Client: The target is the RNA-binding protein KhpA from Bacillaceae: MGQTIELVKTLVKALVEHPEEVHVTEQVQEREVRFRLTVHPEDIRHVIGRRGRTIQAIRTVVAAAMASPGMRIHLEVHQREGVEE

The starting nanobody, numbered sequentially along its chain, is: QVQLQESGGGLVQAGGSLRLSCATSTHLSSNYAVAWFRQAPGKEREFVAVLPLRGGLTDYANSVKNRFTISRDNAKNTVYLQMNSLKPEDTAVYYCAALDLVPRDDGGPPEPNWGQGTQVTVSS

Backbone model:
Amino acid sequence: MGQTIELVKTLVKALVEHPEEVHVTEQVQEREVRFRLTVHPEDIRHVIGRRGRTIQAIRTVVAAAMASPGMRIHLEVHQREGVEE
Amino acid sequence: QVQLQESGGGLVQAGGSLRLSCATSTHLSSNYAVAWFRQAPGKEREFVAVLPLRGGLTDYANSVKNRFTISRDNAKNTVYLQMNSLKPEDTAVYYCAALDLVPRDDGGPPEPNWGQGTQVTVSS
Repeated sequence: MGQTIELVKTLVKALVEHPEEVHVTEQVQEREVRFRLTVHPEDIRHVIGRRGRTIQAIRTVVAAAMASPGMRIHLEVHQREGVEE
Repeated sequence: QVQLQESGGGLVQAGGSLRLSCATSTHLSSNYAVAWFRQAPGKEREFVAVLPLRGGLTDYANSVKNRFTISRDNAKNTVYLQMNSLKPEDTAVYYCAALDLVPRDDGGPPEPNWGQGTQVTVSS
């Protein structure tokens, strides 16, 4: 089930200054799909957009791509964390 | 409000090629992405290809990789989907969609603008 996740990655990479730091994971439940977007801290604002409208735009096209009526799409944006801590 | 019109569909033999066009009513800024979707009868709509207009990588559904190419002609306000090595499984109505990735605060809901669709039929 990776085709929608690739759409998300492509859109996010087009918005950020550090596309190599973009990471996306997907968790599917019965009526919900949750995408966890990890980006460079400086890019959080570019993905969210003013008043959250950019991340909302991404959500709407992802919902269209999922083709699953009644499925709730949730996008979470997180900054990259250091694993060596 | 941006309006989109698809064209270029038709009937083609397996192994053949078609080029779909998605003409937009106005020039789309680099804040947009254009995507193609398709829907076969009785099936769910599926993603086919996406082109962010700001630049960067295009992407494709696995089922069409290496056979389909999405591109843009800025001079004509048109995005294309070149479809090669067509298979009967590619039979569907194809839709283009435009999404403003940096929507204005005073705009309506940040939703894609959709075309009406164009039929592609691939005979075996």

Consultant: All structures and binding outcomes here come from computed models of the complex, not from measurements.

Client: Does asparagine in place of the binder's Asp105, in CDR3, make a stronger or a weaker candidate?

Consultant: Neither; it seems equivalent, so the starting design remains the parent. Asp105 forms salt bridges with the target's Arg50 and Arg51, whereas neutral asparagine only grazes them and Arg53. Those charge pairs appear dispensable here.

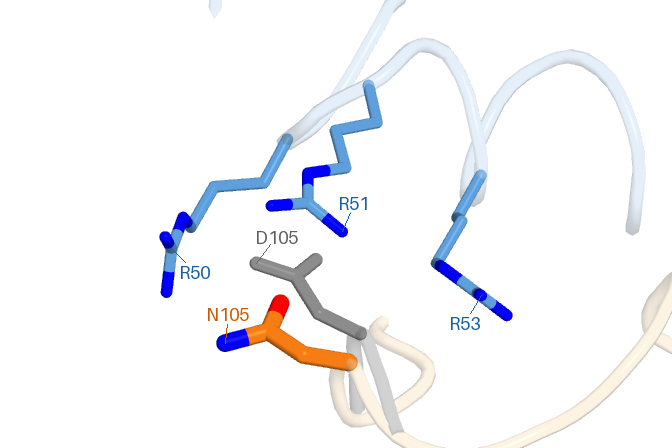
Asparagine in place of Asp105 near Arg50, Arg51 and Arg53, with the old side chain gray, the new one orange and target residues blue. Here and below, any dashes link polar atoms that lie close in one sampled model; only those that persist from model to model count as bonds in the text.

Client: Is the interaction likely to be reinforced by phenylalanine in place of Gly108, in CDR3?

Consultant: No, likely left as is. The backbone hydrogen bonds from binder positions 107 and 108 to the target's Arg53 disappear, and the ring finds no lasting partner. The loop seems to tolerate bulk without profiting from it.

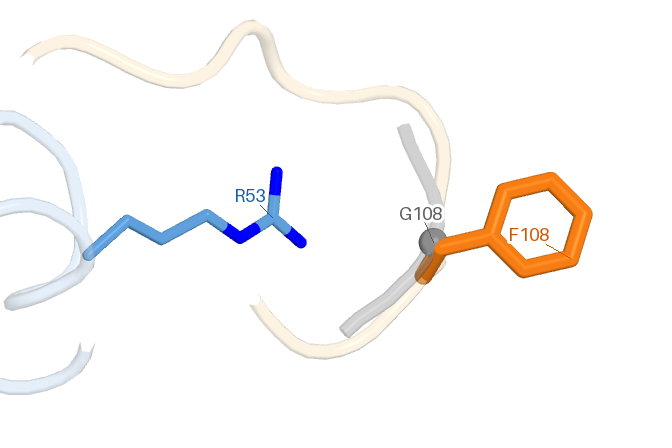
Phenylalanine in place of Gly108, with the target's Arg53.

Client: Is tryptophan in place of Val50, in CDR2, bad news for binding?

Consultant: Yes, the prediction is very bad news. Valine rests against the target's helical residues Leu7 and Thr10, and with tryptophan no reliable binding arrangement emerges. The large double ring probably cannot fit that space.

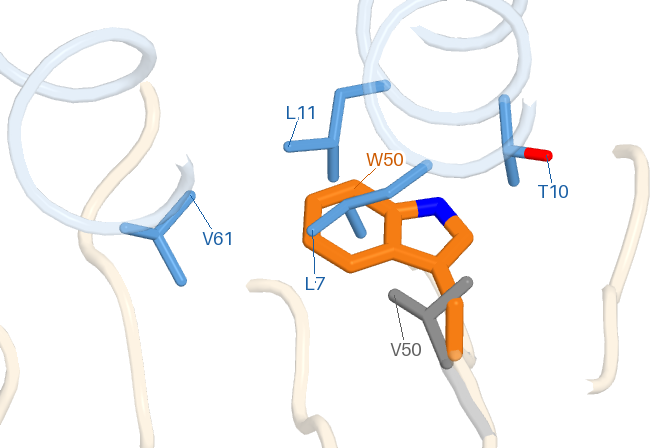
Tryptophan in place of Val50, overlaid on the parent's pose, with the target's Leu7, Thr10, Leu11 and Val61.

Client: What does alanine in place of Pro52, in CDR2, do to affinity?

Consultant: It is predicted to raise it, and this variant becomes the parent. Proline presses on the target's Thr10 and Ala14, while alanine hardly reaches them. The binder's Leu57 now meets Ala14, although its Asp59 loses hold of Thr10. A smaller, less rigid residue may let the loop settle more comfortably.

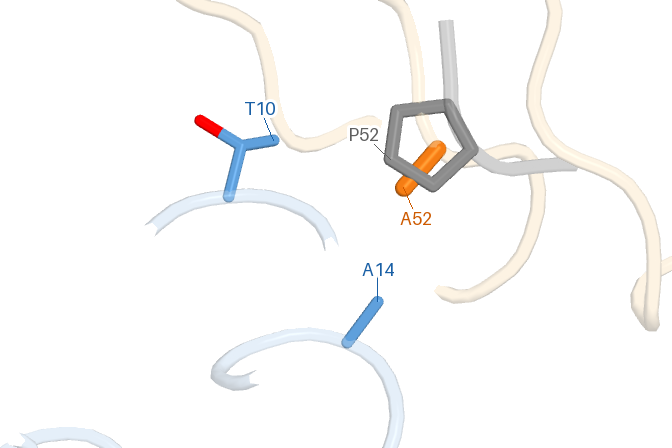
Alanine in place of Pro52, with the target's Thr10 and Ala14.

Client: Would tyrosine in place of Gly108 plus isoleucine in place of Pro112, both in CDR3, make a stronger or a weaker candidate?

Consultant: Stronger, it seems, so both changes carry forward. Tyrosine keeps the backbone hydrogen bond to the target's Arg53, and isoleucine lies against Thr60 where proline met Val61. The binder's Leu99 also reaches Thr60, and its Asp59 bonds to the backbone of the target's Leu7, while some other contacts fade. Neither change can be credited alone.

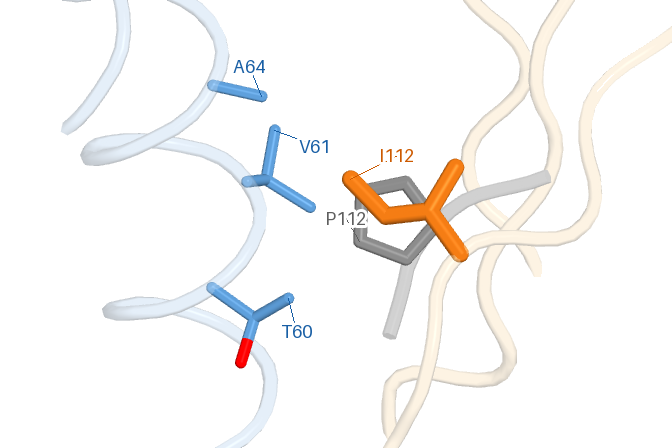
Isoleucine in place of Pro112, with the target's Thr60, Val61 and Ala64.

Client: Is the interaction likely to be reinforced by valine in place of Ala52, together with glycine in place of Tyr108?

Consultant: No, likely severely undermined. No convincing complex forms. Alanine only brushes the target's Thr10 and Ala14, so branched valine may crowd that helix. Glycine made the same Arg53 backbone bond as tyrosine in earlier designs, which casts suspicion on valine without proving it responsible.

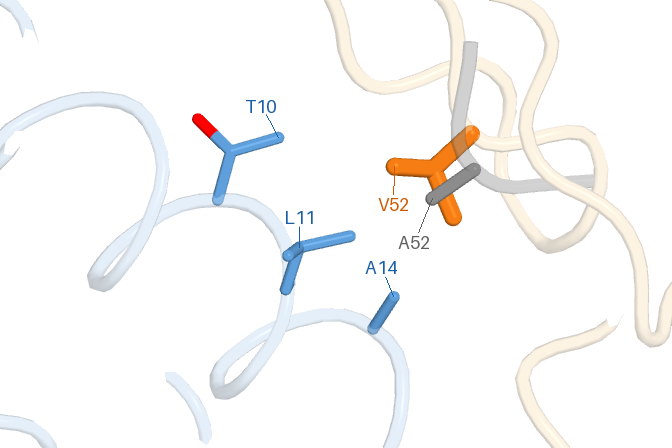
Valine in place of Ala52, with the target's Thr10, Leu11 and Ala14.

Client: Is it bad news to have phenylalanine in place of Arg54, in CDR2, and isoleucine in place of Pro110, in CDR3?

Consultant: Yes, very bad news in the models, which settle on no dependable pose. Arg54 hydrogen-bonds to the backbone of the target's Ala14 and Leu15, which a phenyl ring cannot do. Pro110 sits against the target's Gln56 and Ala57 and probably stiffens its own loop. Either loss could be responsible.

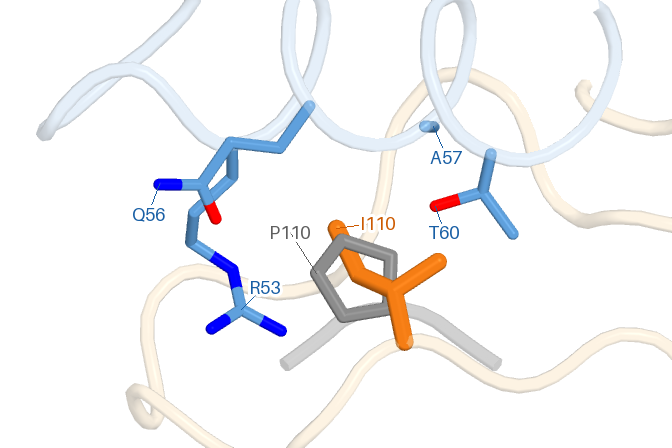
Isoleucine in place of Pro110, with the target's Arg53, Gln56, Ala57 and Thr60.

Client: What happens to affinity with tryptophan in place of Arg54 and glutamine in place of Asp106, in CDR3?

Consultant: It is expected to fall sharply, again with no trustworthy pose. Asp106 has no consistent target partner, whereas tryptophan would struggle to copy arginine's bonds to Ala14 and Leu15. Both steps that put an aromatic at 54 point toward keeping arginine, though neither isolates it.

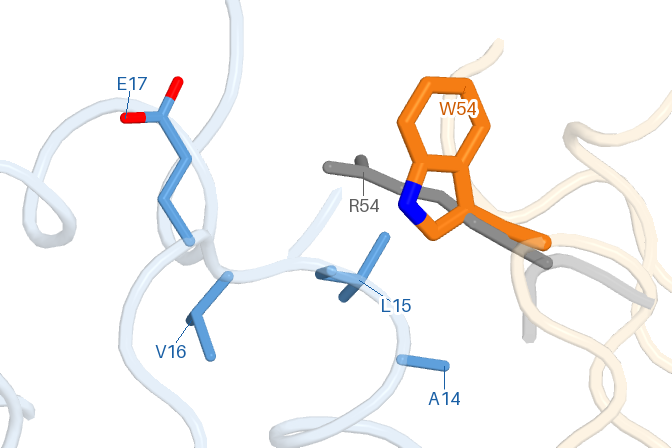
Tryptophan in place of Arg54, with the target's Ala14, Leu15, Val16 and Glu17.

Client: Does phenylalanine in place of Leu101, in CDR3, give a stronger or a weaker candidate?

Consultant: Much weaker, it seems. Leucine nestles against the target's Leu15 while its backbone hydrogen-bonds to Thr54, and the variant has no well-defined pose. Phenylalanine is hydrophobic too, but its broad, flat ring may be too large for this spot between helices.

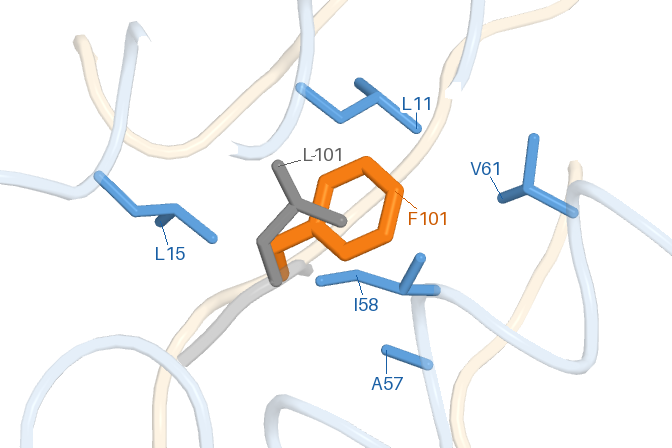
Phenylalanine in place of Leu101, with the target's Leu11, Leu15, Ala57, Ile58 and Val61.

Client: Is the interaction likely to be reinforced by valine in place of Leu101?

Consultant: No, likely badly undermined, with the docking again uncertain. Shorter valine may fail to reach the target's Leu15 while the backbone holds Thr54. Since larger and smaller hydrophobic residues both fare poorly, this site appears to select for leucine's shape.

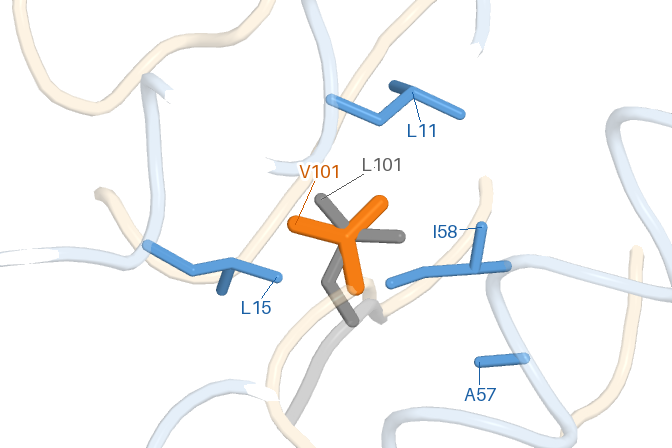
Valine in place of Leu101, overlaid on the parent's pose, with the target's Leu11, Leu15, Ala57 and Ile58.

Client: Is proline in place of Arg104, in CDR3, bad news for binding?

Consultant: No, it is predicted to be neither good nor bad, and the parent stands. Arginine only skims the target's Arg53, and proline makes a backbone hydrogen bond to it. The side chain here seems to matter little.

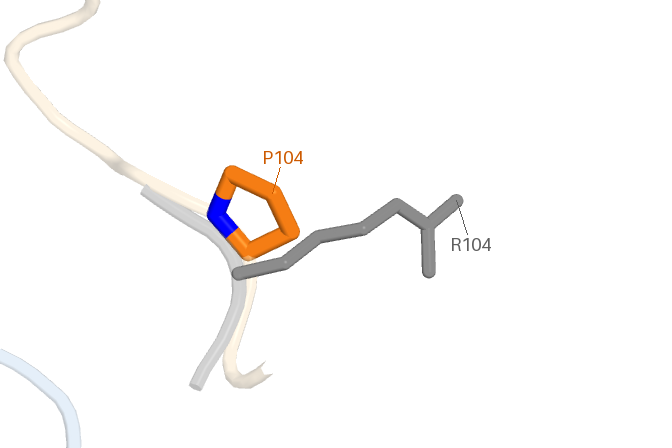
Proline in place of Arg104, with no target residue close enough to be drawn.

Client: What does leucine in place of Ile112 do to affinity?

Consultant: It raises the predicted affinity, giving a new parent. Both residues lean on the target's Thr60, but with leucine the backbone of the binder's Pro110 also hydrogen-bonds to that threonine. Branching farther from the backbone may let CDR3 lie more neatly along the helix.

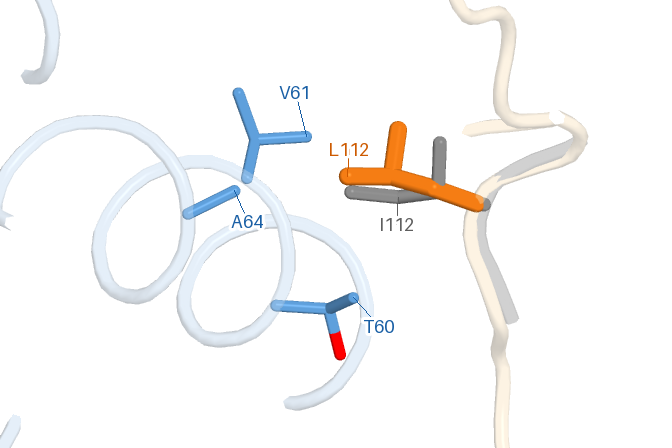
Leucine in place of Ile112, with the target's Thr60, Val61 and Ala64.

Client: Would asparagine in place of Asp59, in CDR2, plus lysine in place of Leu99, in CDR3, give a stronger or a weaker candidate?

Consultant: Neither; it seems equivalent, and the parent is kept. Asparagine still touches the target's Glu6 and Thr10 but drops the bond to Leu7's backbone. Lysine keeps Ala57 and Val61, presumably through its hydrocarbon stem, but loses Thr60. Removing an acid beside Glu6 could offset these losses, though the effects cannot be separated.

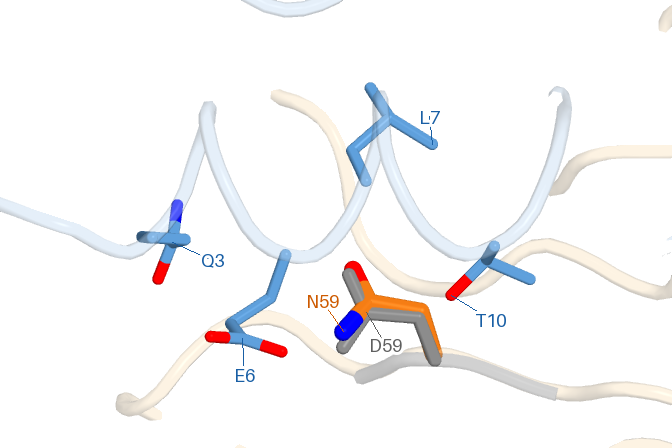
Asparagine in place of Asp59, with the target's Gln3, Glu6, Leu7 and Thr10.

Client: Is the interaction likely to be reinforced by alanine in place of Gly107, in CDR3?

Consultant: No, likely left as is. Both residues make only glancing contact with the target's Arg53. The binder's Asp105 loses its salt bridges to Arg51 and Arg53, while its Asp106 gains one to Arg50, suggesting that this basic patch accepts alternative pairings.

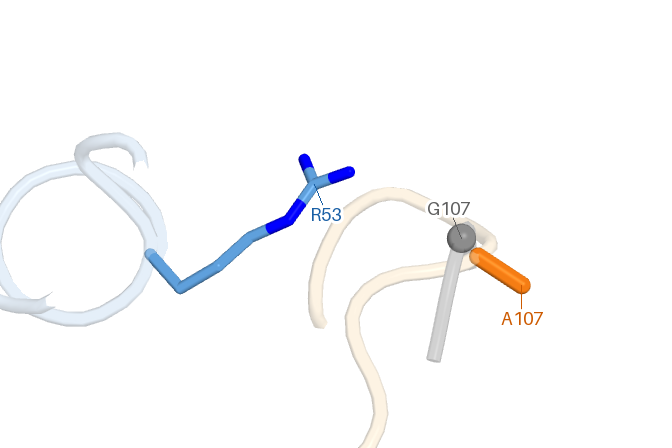
Alanine in place of Gly107, with the target's Arg53.

Client: Is tyrosine in place of Leu57, in CDR2, bad news for binding?

Consultant: No, neither good nor bad in the prediction, so leucine stays. Both side chains cover the target's Lys13 and Ala14. There appears to be room for a ring, but it finds no additional partner.

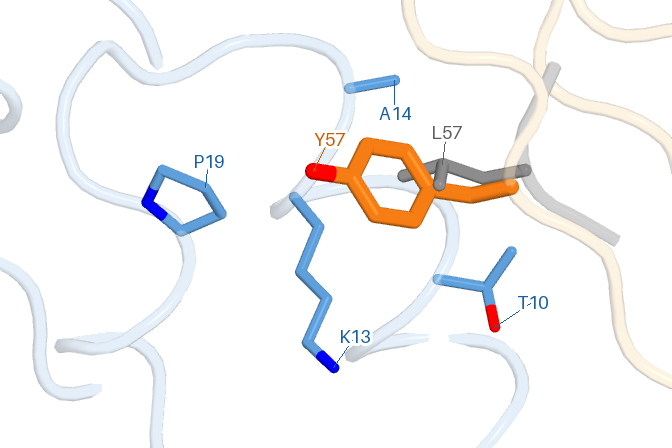
Tyrosine in place of Leu57, with the target's Thr10, Lys13, Ala14 and Pro19.

Client: How does affinity respond to tyrosine in place of Leu99, together with glutamate in place of Asp105?

Consultant: The predicted affinity drops steeply. Tyrosine keeps leucine's contacts with the target's Ala57, Thr60 and Val61 and adds a hydrogen bond to Thr60, while glutamate moves the salt bridging from Arg51 and Arg53 to Arg50. However, the binder's Arg54 and Pro110 lose their bonds to Ala14 and Thr60, and its Asp59 sits near the like-charged Glu6. The larger residues may shift the whole fit, but neither can be singled out.

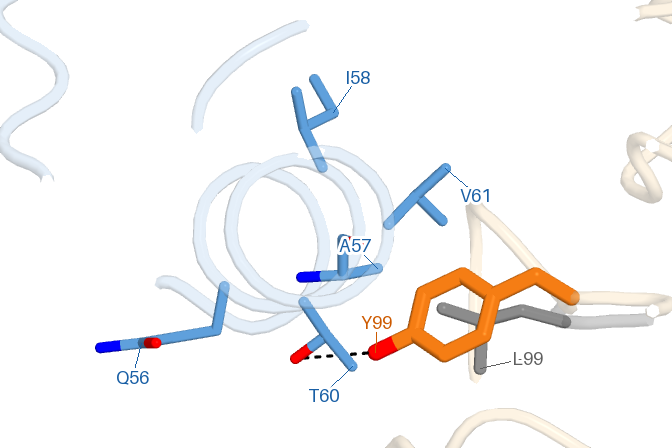
Tyrosine in place of Leu99, with the target's Gln56, Ala57, Ile58, Thr60 and Val61.

Client: Does histidine in place of Leu112 make a stronger or a weaker candidate?

Consultant: Far weaker, it seems. Histidine still touches the target's Thr60, but the binder's Leu99 no longer does. Its Asp59 also lets go of Leu7 and Thr10 and lies close to acidic Glu6. A polar ring probably suits this helix face less well than an aliphatic chain.

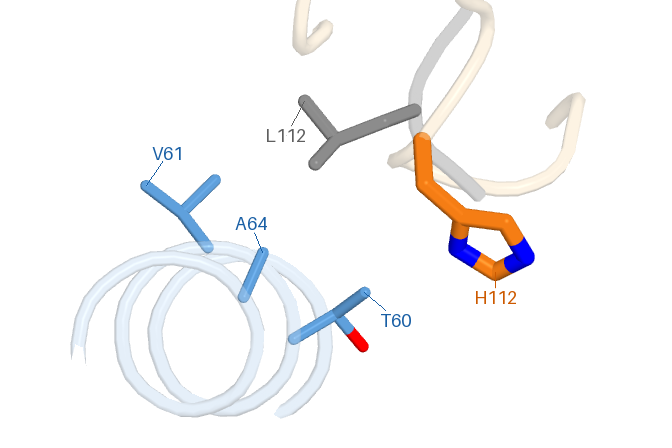
Histidine in place of Leu112, with the target's Thr60, Val61 and Ala64.

Client: Which design comes out best overall?

Consultant: The one carrying Ala52, Tyr108 and Leu112. It has a confidently modelled interface and is predicted to bind far better than the starting design: QVQLQESGGGLVQAGGSLRLSCATSTHLSSNYAVAWFRQAPGKEREFVAVLALRGGLTDYANSVKNRFTISRDNAKNTVYLQMNSLKPEDTAVYYCAALDLVPRDDGYPPELNWGQGTQVTVSS

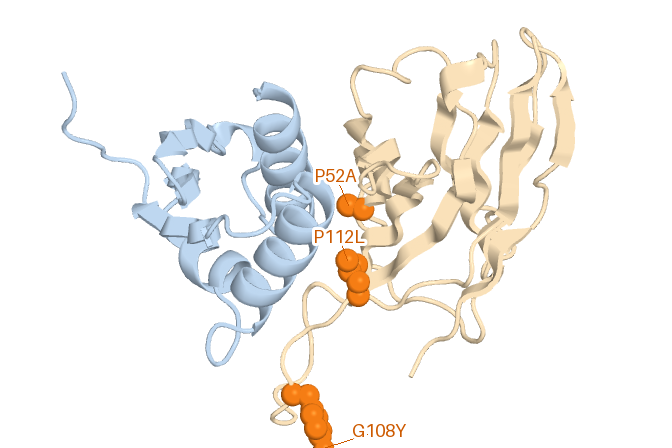
The final complex, with the target pale blue, the binder pale orange and side chains that differ from the start as orange spheres.

Client: What does this target want from a binder?

Consultant: The predictions favor closely fitted hydrophobic side chains along its helices. In CDR3, that means Leu101 against the target's Leu15, Leu99 over Ala57, Thr60 and Val61, Pro110 by Gln56 and Ala57, and an aliphatic residue at 112, preferably leucine, against Thr60. In CDR2, they favor compact Val50 beside the target's Leu7 and small Ala52. The framework's Phe37 and Phe47 cover the target's Ala64, Ala65 and Leu7.

Hydrogen bonds appear to hold this fit in register, from the binder's Arg54 to the target's Ala14 backbone, and from the backbones of Leu101 and Pro110 to Thr54 and Thr60. Binder positions 57, 104 and 107 look more forgiving, and salt bridges to the target's arginines seem negotiable.

The models argue against tryptophan at 50, a larger or smaller residue at 101 and histidine at 112. Less certainly, since these came in paired changes, they also discourage valine at 52, aromatics at 54 or 99, and isoleucine at 110.